# Shaping a minibinder for Immunity protein 8

The target is Immunity protein 8 from Bacillales, possibly a single domain of it.

Target sequence: MIIPVLKGIDFVGDPKEQMNFNVRATAYISEENDKGADCFHFQVISPEYLAEFLSENNVFDGRATFIVSKFDLASLELEVNKILKDCIRPTWDEVGKAINRHLRWEYDNIEYMSSEELQTRVELDE

Starting binder: MIRMKQEDYKKEAEKLIEEISKEFGVSKEEVEEVVENKKKKLEERGYPVENLPPLLEYKRRLLRVRNQ

Backbone model:
Amino acid sequence: MIIPVLKGIDFVGDPKEQMNFNVRATAYISEENDKGADCFHFQVISPEYLAEFLSENNVFDGRATFIVSKFDLASLELEVNKILKDCIRPTWDEVGKAINRHLRWEYDNIEYMSSEELQTRVELDE
Amino acid sequence: MIRMKQEDYKKEAEKLIEEISKEFGVSKEEVEEVVENKKKKLEERGYPVENLPPLLEYKRRLLRVRNQ
Repeated sequence: MIIPVLKGIDFVGDPKEQMNFNVRATAYISEENDKGADCFHFQVISPEYLAEFLSENNVFDGRATFIVSKFDLASLELEVNKILKDCIRPTWDEVGKAINRHLRWEYDNIEYMSSEELQTRVELDE
Repeated sequence: MIRMKQEDYKKEAEKLIEEISKEFGVSKEEVEEVVENKKKKLEERGYPVENLPPLLEYKRRLLRVRNQ
């Protein structure tokens, strides 16, 4: 069984004291002894940002999104770790797919293109 | 022309490896290993890796968040 470990969360920007924010984030996740990590993307938004978005758009797609009362790293780490507890699988690819239900795995929608996989793809496309 | 450009990126990569190694106190060999493993993973998934500096920035970001 492969156990995913959160190595850290990197953010693009810092909302500081803003009440209206949308912050892009990346969770770095790998096995405990891995010196590297896979990237899992998400966003962190305030209720004020969401309300403003909906004033101009009918639908907000909530995948890979945390709606938060305040921007707090420790709370976000706790939420990501809750996701990871339910993502233990026999292989890393299965772990990555399980996390991808909640966060955007950098390798999502990428197919390994062996001769056999290419043949299968052609059949599915028509 | 491509070889000249590749030589410039190779020199940039060597400089970045040294900078990262000094900044975070990790060996150059660890930096190189992690970057090479990421490169292989990307290539296996169909992403060509033409230049190493973007992968070195990935390693730098990873080290920053681990040292928070």

All structures and binding outcomes here are computational predictions, and none has been measured.

## Where helices 2 and 3 meet the target

The first design combines V34Q and R45Y in binder helix 2 with Y58E in helix 3. In the starting binder, V34 touches target K35, while R45 forms a salt bridge with target D93 and lies against W105, Y107 and I110. Y58 rests on target Y28 and C39 and hydrogen-bonds to the backbone of A37.

The result is expected to be a weaker binder, so the start remains the parent, meaning the best design so far. No reliable pose emerges, and the three effects cannot be separated.

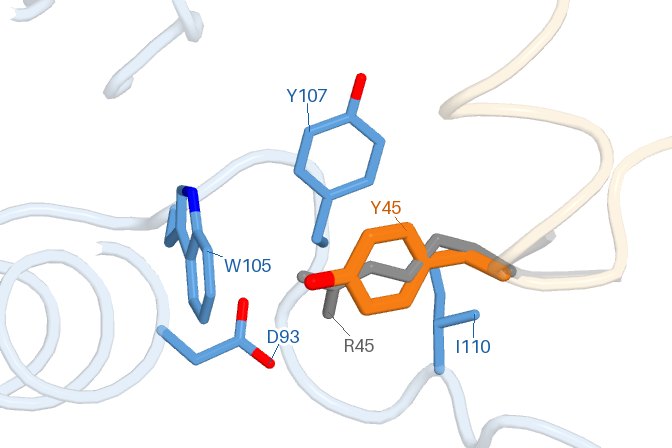
R45Y overlaid on the parent's pose near target D93, W105, Y107 and I110, with the old side chain gray, the new one orange and target residues blue. Each close-up shows one of several predicted models, with close polar atoms joined by dashes; the text goes by what most predictions agree on, which may be fewer bonds.

R45Q alone changes the arginine that pairs with target D93. A much weaker binder is expected, with no dependable pose. Glutamine is shorter and neutral, which suggests that this acidic, aromatic patch favors arginine's reach and charge.

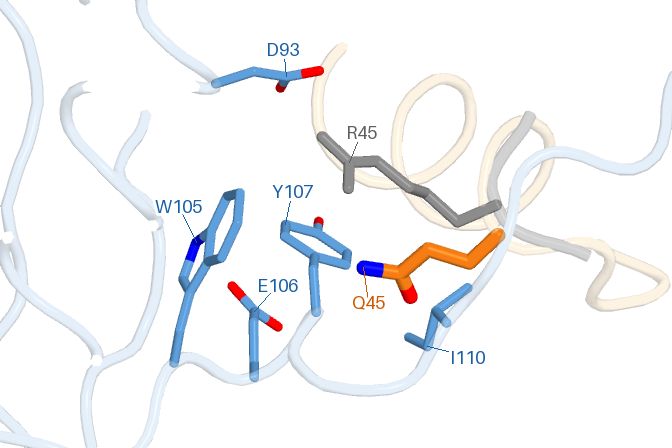
R45Q overlaid on the parent's pose, with target D93, W105, E106, Y107 and I110.

Next come K41L, Y47F and Y58P together. Binder K41 pairs with target D38 and touches Y107, the binder's loop residue Y47 touches target I110, and Y58 sits on target Y28 and C39. This design is expected to bind far more weakly and cannot be placed confidently. Proline may distort helix 3 and leucine cannot form a salt bridge, but neither effect is isolated.

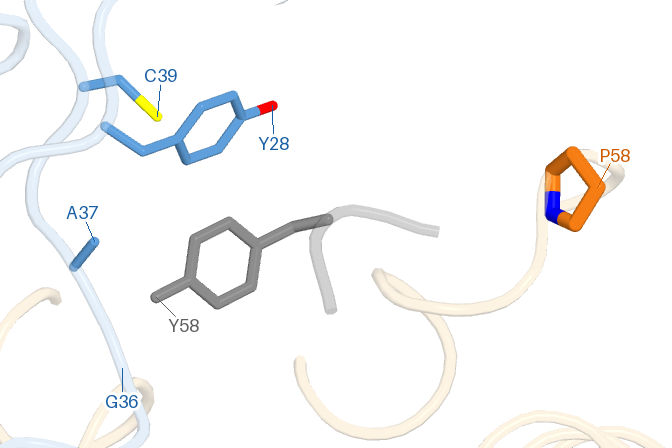
Y58P overlaid on the parent's pose, with target Y28, G36, A37 and C39.

L62V shortens a helix 3 side chain that covers target Y28, G36 and A37. The prediction is a weaker binder with an uncertain pose. Valine may fall short of that surface, and it also suits a helix less well than leucine.

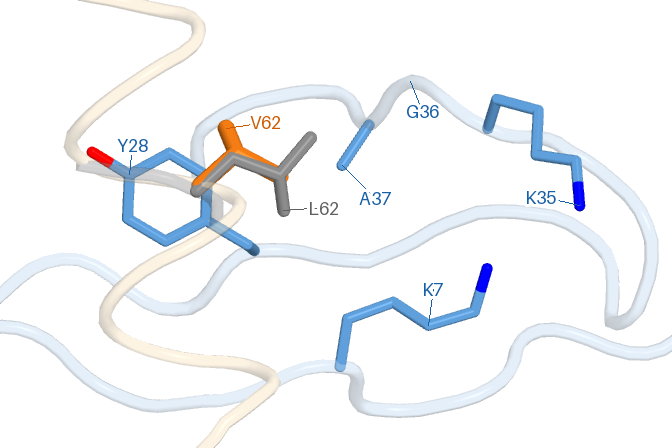
L62V overlaid on the parent's pose near target Y28, G36 and A37.

In helix 2, K41N replaces the lysine that meets target D38 and Y107. Expected binding is much weaker, and no clear pose is found. Asparagine probably lacks both the charge to pair with aspartate and the length to lie along the tyrosine ring.

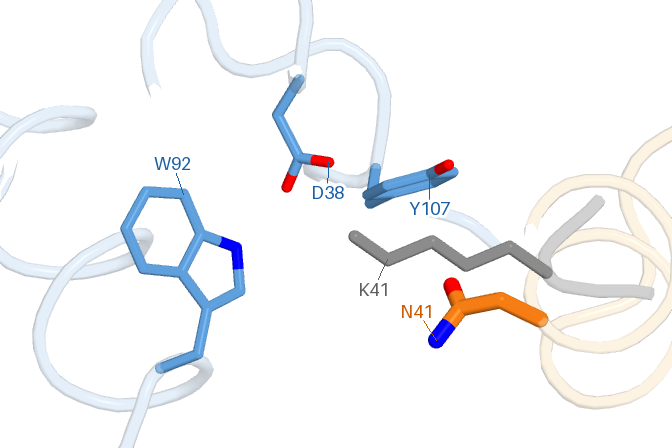
K41N beside target D38, W92 and Y107.

## Helix 3 and the target's strands

Y58L swaps out the tyrosine that contacts target Y28, C39 and the A37 backbone. It is expected to be a stronger binder and becomes the parent. Leucine keeps the contacts with target Y28 and C39 without the hydrogen bond, so a compact hydrophobic fit seems to matter more here than that bond.

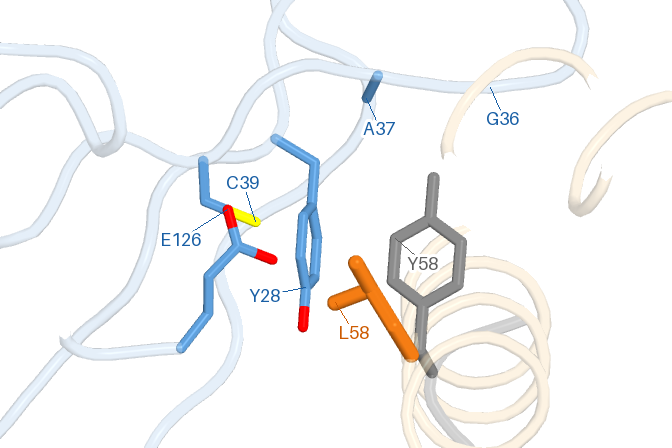
Y58L beside target Y28, G36, A37 and C39.

R66Q removes a positive charge from helix 3, where the arginine lies against the target's similarly charged K7. This design is expected to be a far weaker binder, and the mutation is not kept. Easing charge repulsion would ordinarily help, and without a trustworthy pose the contacts do not explain the loss.

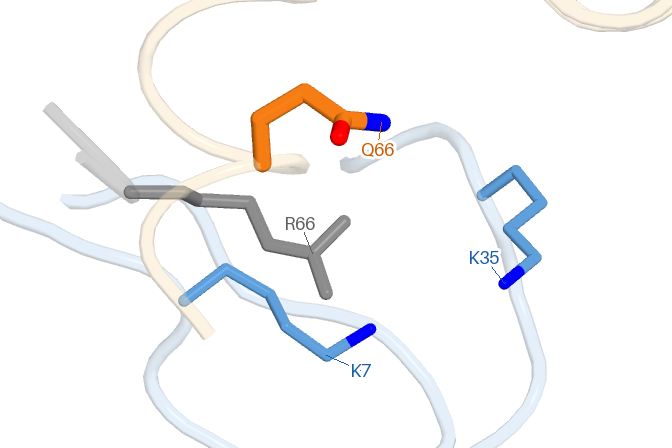
R66Q overlaid on the parent's pose, with target K7 and K35.

V65H alters the valine seated on the target's strand residues G8, I9, D10 and Y28. A much weaker binder is predicted, with no settled pose. Histidine's larger, more polar ring may fit poorly so close to the strand.

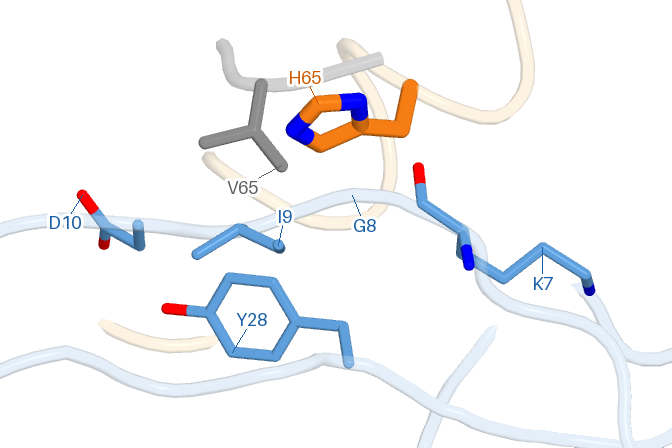
V65H overlaid on the parent's pose near target G8, I9, D10 and Y28.

Another design joins E44R in helix 2 with R61M and L62M in helix 3. Binder E44 has no consistent partner, R61 forms a salt bridge with target D10, and L62 covers target Y28, G36 and A37. Binding is expected to be far weaker, and the pose is unresolved. Losing the charge opposite D10 is one possible cause, though any of the three mutations could contribute.

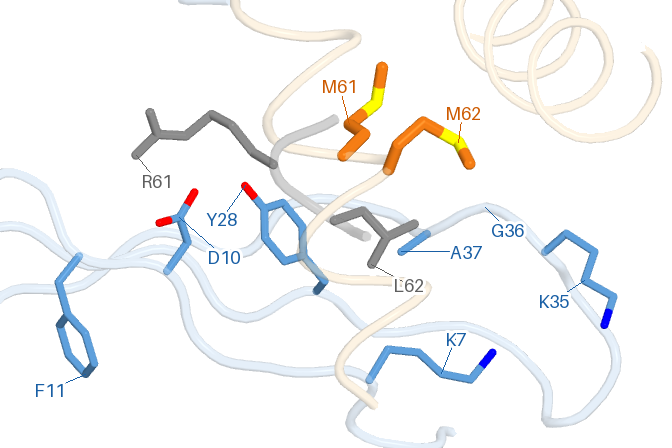
R61M and L62M overlaid on the parent's pose near target D10, Y28, G36 and A37.

V65R returns to the valine on target G8, I9, D10 and Y28. It too is expected to be a much weaker binder, and it has no reliable placement. Although arginine could in principle pair with target D10, both replacements suggest that this spot prefers something small and nonpolar.

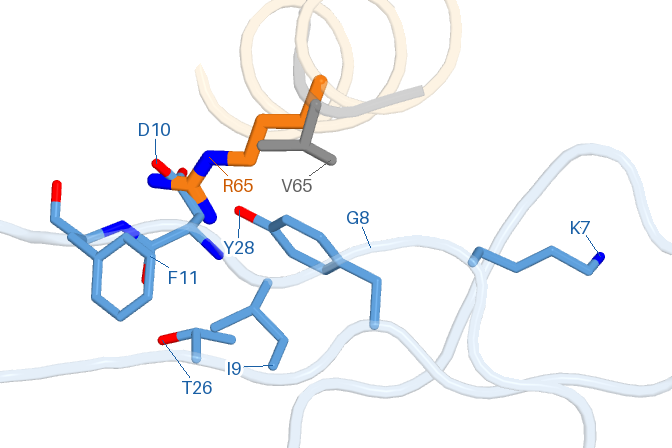
V65R overlaid on the parent's pose near target K7, G8, I9, D10 and Y28.

L62V is now made in the parent carrying L58, again trimming the leucine over target Y28, G36 and A37. This time the predicted weakening is large, and the parent still holds only Y58L. The pose is again uncertain, but losses in both backgrounds suggest that leucine's reach or helical preference matters.

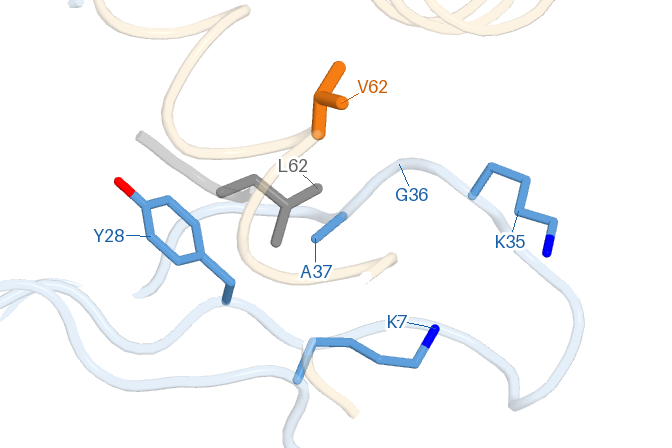
L62V overlaid on the pose of the L58 parent near target Y28, G36 and A37.

## Around target K35 and K7

R3N, V26I and K59Y arrive together. Binder R3 in helix 1 and V26 in a loop make no lasting target contact, while K59 in helix 3 hydrogen-bonds to the backbone of target K35. The combination is expected to be a stronger binder, and all three mutations carry forward.

N3 and I26 still have no regular partners, and Y59 only grazes target K35, but the binder shifts. Its K38 gains a salt bridge to target D38 and loses a hydrogen bond to Y107. Binder K41 switches from target D38 to D34, and R45 from target D93 to D38. This rearrangement may explain the gain, which cannot be assigned to one mutation.

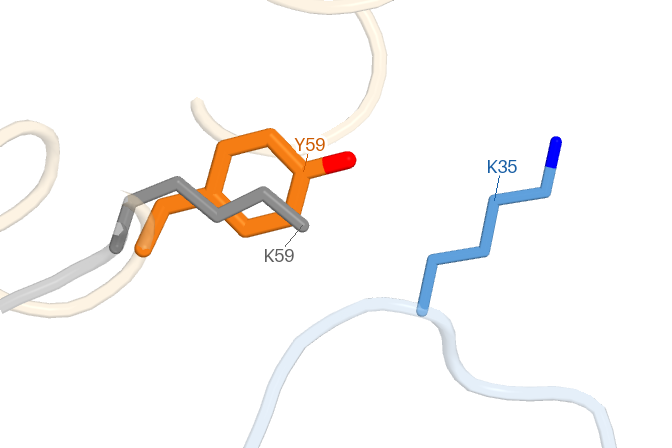
K59Y beside target K35.

In this parent, R66Q again replaces the arginine next to target K7. Now a stronger binder is expected, and Q66 is kept. The glutamine hydrogen-bonds to the K7 backbone with no charge repulsion, and binder R45 gains contact with target W92. The shifted pose may be what makes that bond possible, which would explain why the same mutation fares so differently in two parents.

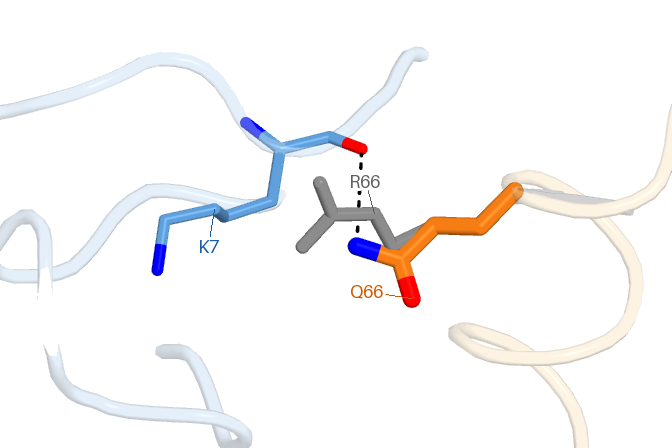
R66Q beside target K7.

V34D puts a negative charge in helix 2, where valine touches target K35. Predicted binding is weaker, so V34 stays. The aspartate still touches K35 but forms no salt bridge. Elsewhere, binder L62 gains contact with target A37, V65 trades target I9 for Y28, and Q66 loses its hydrogen bond. That lost bond, or aspartate's poor fit in helices, may account for the decline.

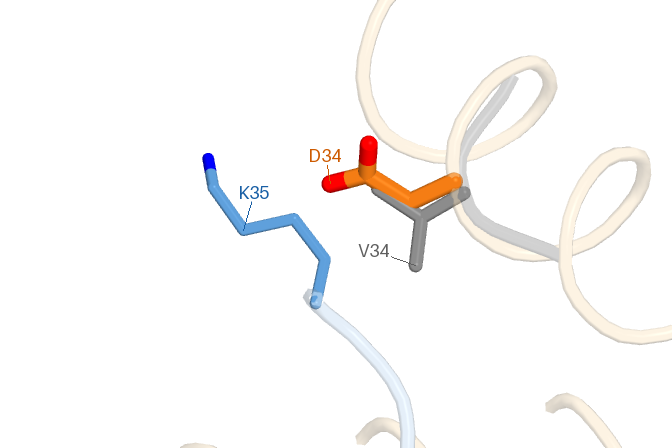
V34D beside target K35, with the parent overlaid on the new pose.

## Around target D38 and the neighboring loop

R45A cuts back the arginine that now pairs with target D38 and rests on W92. The design is expected to be a far weaker binder and is set aside. Alanine makes no sustained contact, the pose moves, and binder V65 loses target I9. A salt bridge gained between binder K38 and target E106 apparently cannot compensate. As with glutamine and tyrosine here, the long, positive side chain is missing.

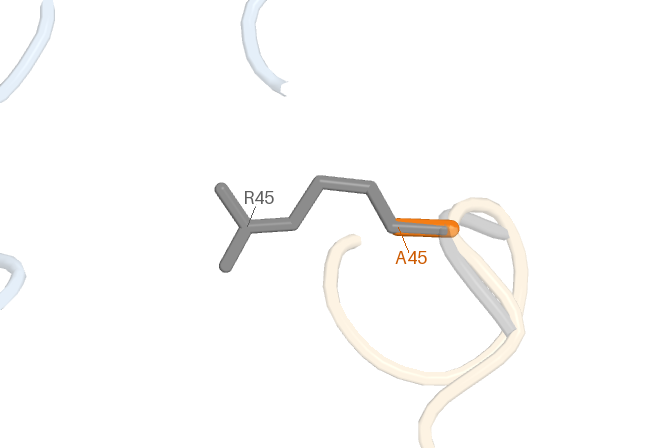
R45A with the parent overlaid on the new pose and no target residue near enough to draw.

Y59S removes the helix 3 ring that brushes target K35. A much weaker binder is expected, so Y59 remains. Serine has no stable contact, and the binder slides back to its earlier salt bridges: K38 with target E106, K41 with target D38, and R45 with target D93. R45 also leaves target W92. The tyrosine may help hold the shifted pose, though its faint contact does not show how.

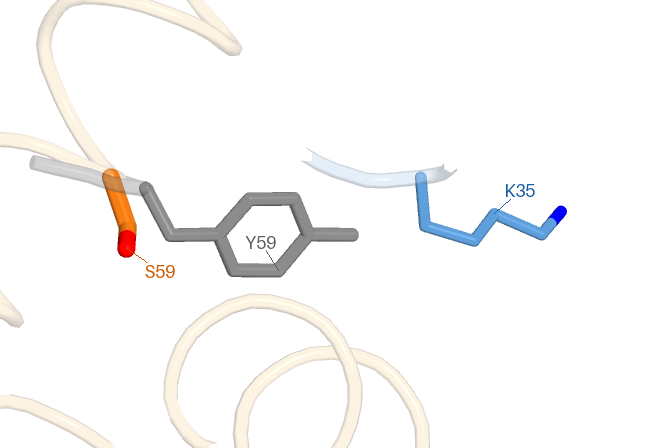
Y59S beside target K35.

## What this target wants

The best design carries R3N, V26I, Y58L, K59Y and R66Q. It has a confidently predicted interface and is expected to be a far stronger binder than the start.

Final binder: MINMKQEDYKKEAEKLIEEISKEFGISKEEVEEVVENKKKKLEERGYPVENLPPLLELYRRLLRVQNQ

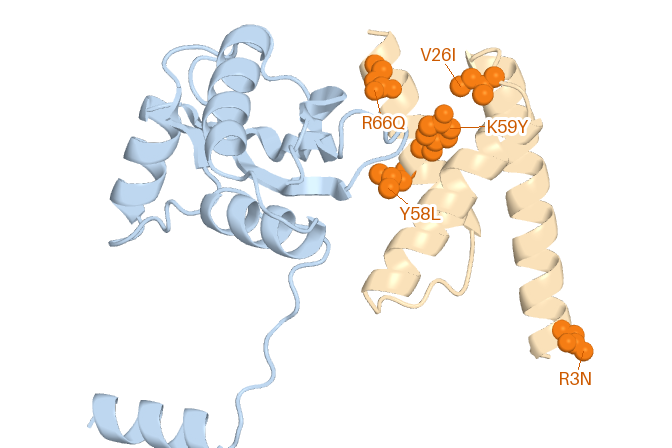
The final complex, with the target pale blue, the binder pale orange and the side chains that differ from the start as orange spheres.

Along binder helix 2, the predictions favor long, positive side chains: K38 and R45 pair with target D38, and K41 with target D34. R45 also lies against target W92. Binder E30 and V34 meet target K35, while L42 and the loop's Y47 contact target Y107, although E30, L42 and Y47 are never varied alone.

Along helix 3, they favor leucines at 58 and 62 against target Y28, and a small valine at 65 over target G8, I9 and D10. Tyrosine is preferred to serine at 59, and glutamine at 66 helps only in the parent carrying N3, I26 and Y59.

The predictions argue against short, neutral residues at binder positions 41 and 45, aspartate at 34, valine at 62, and bulky polar residues at 65.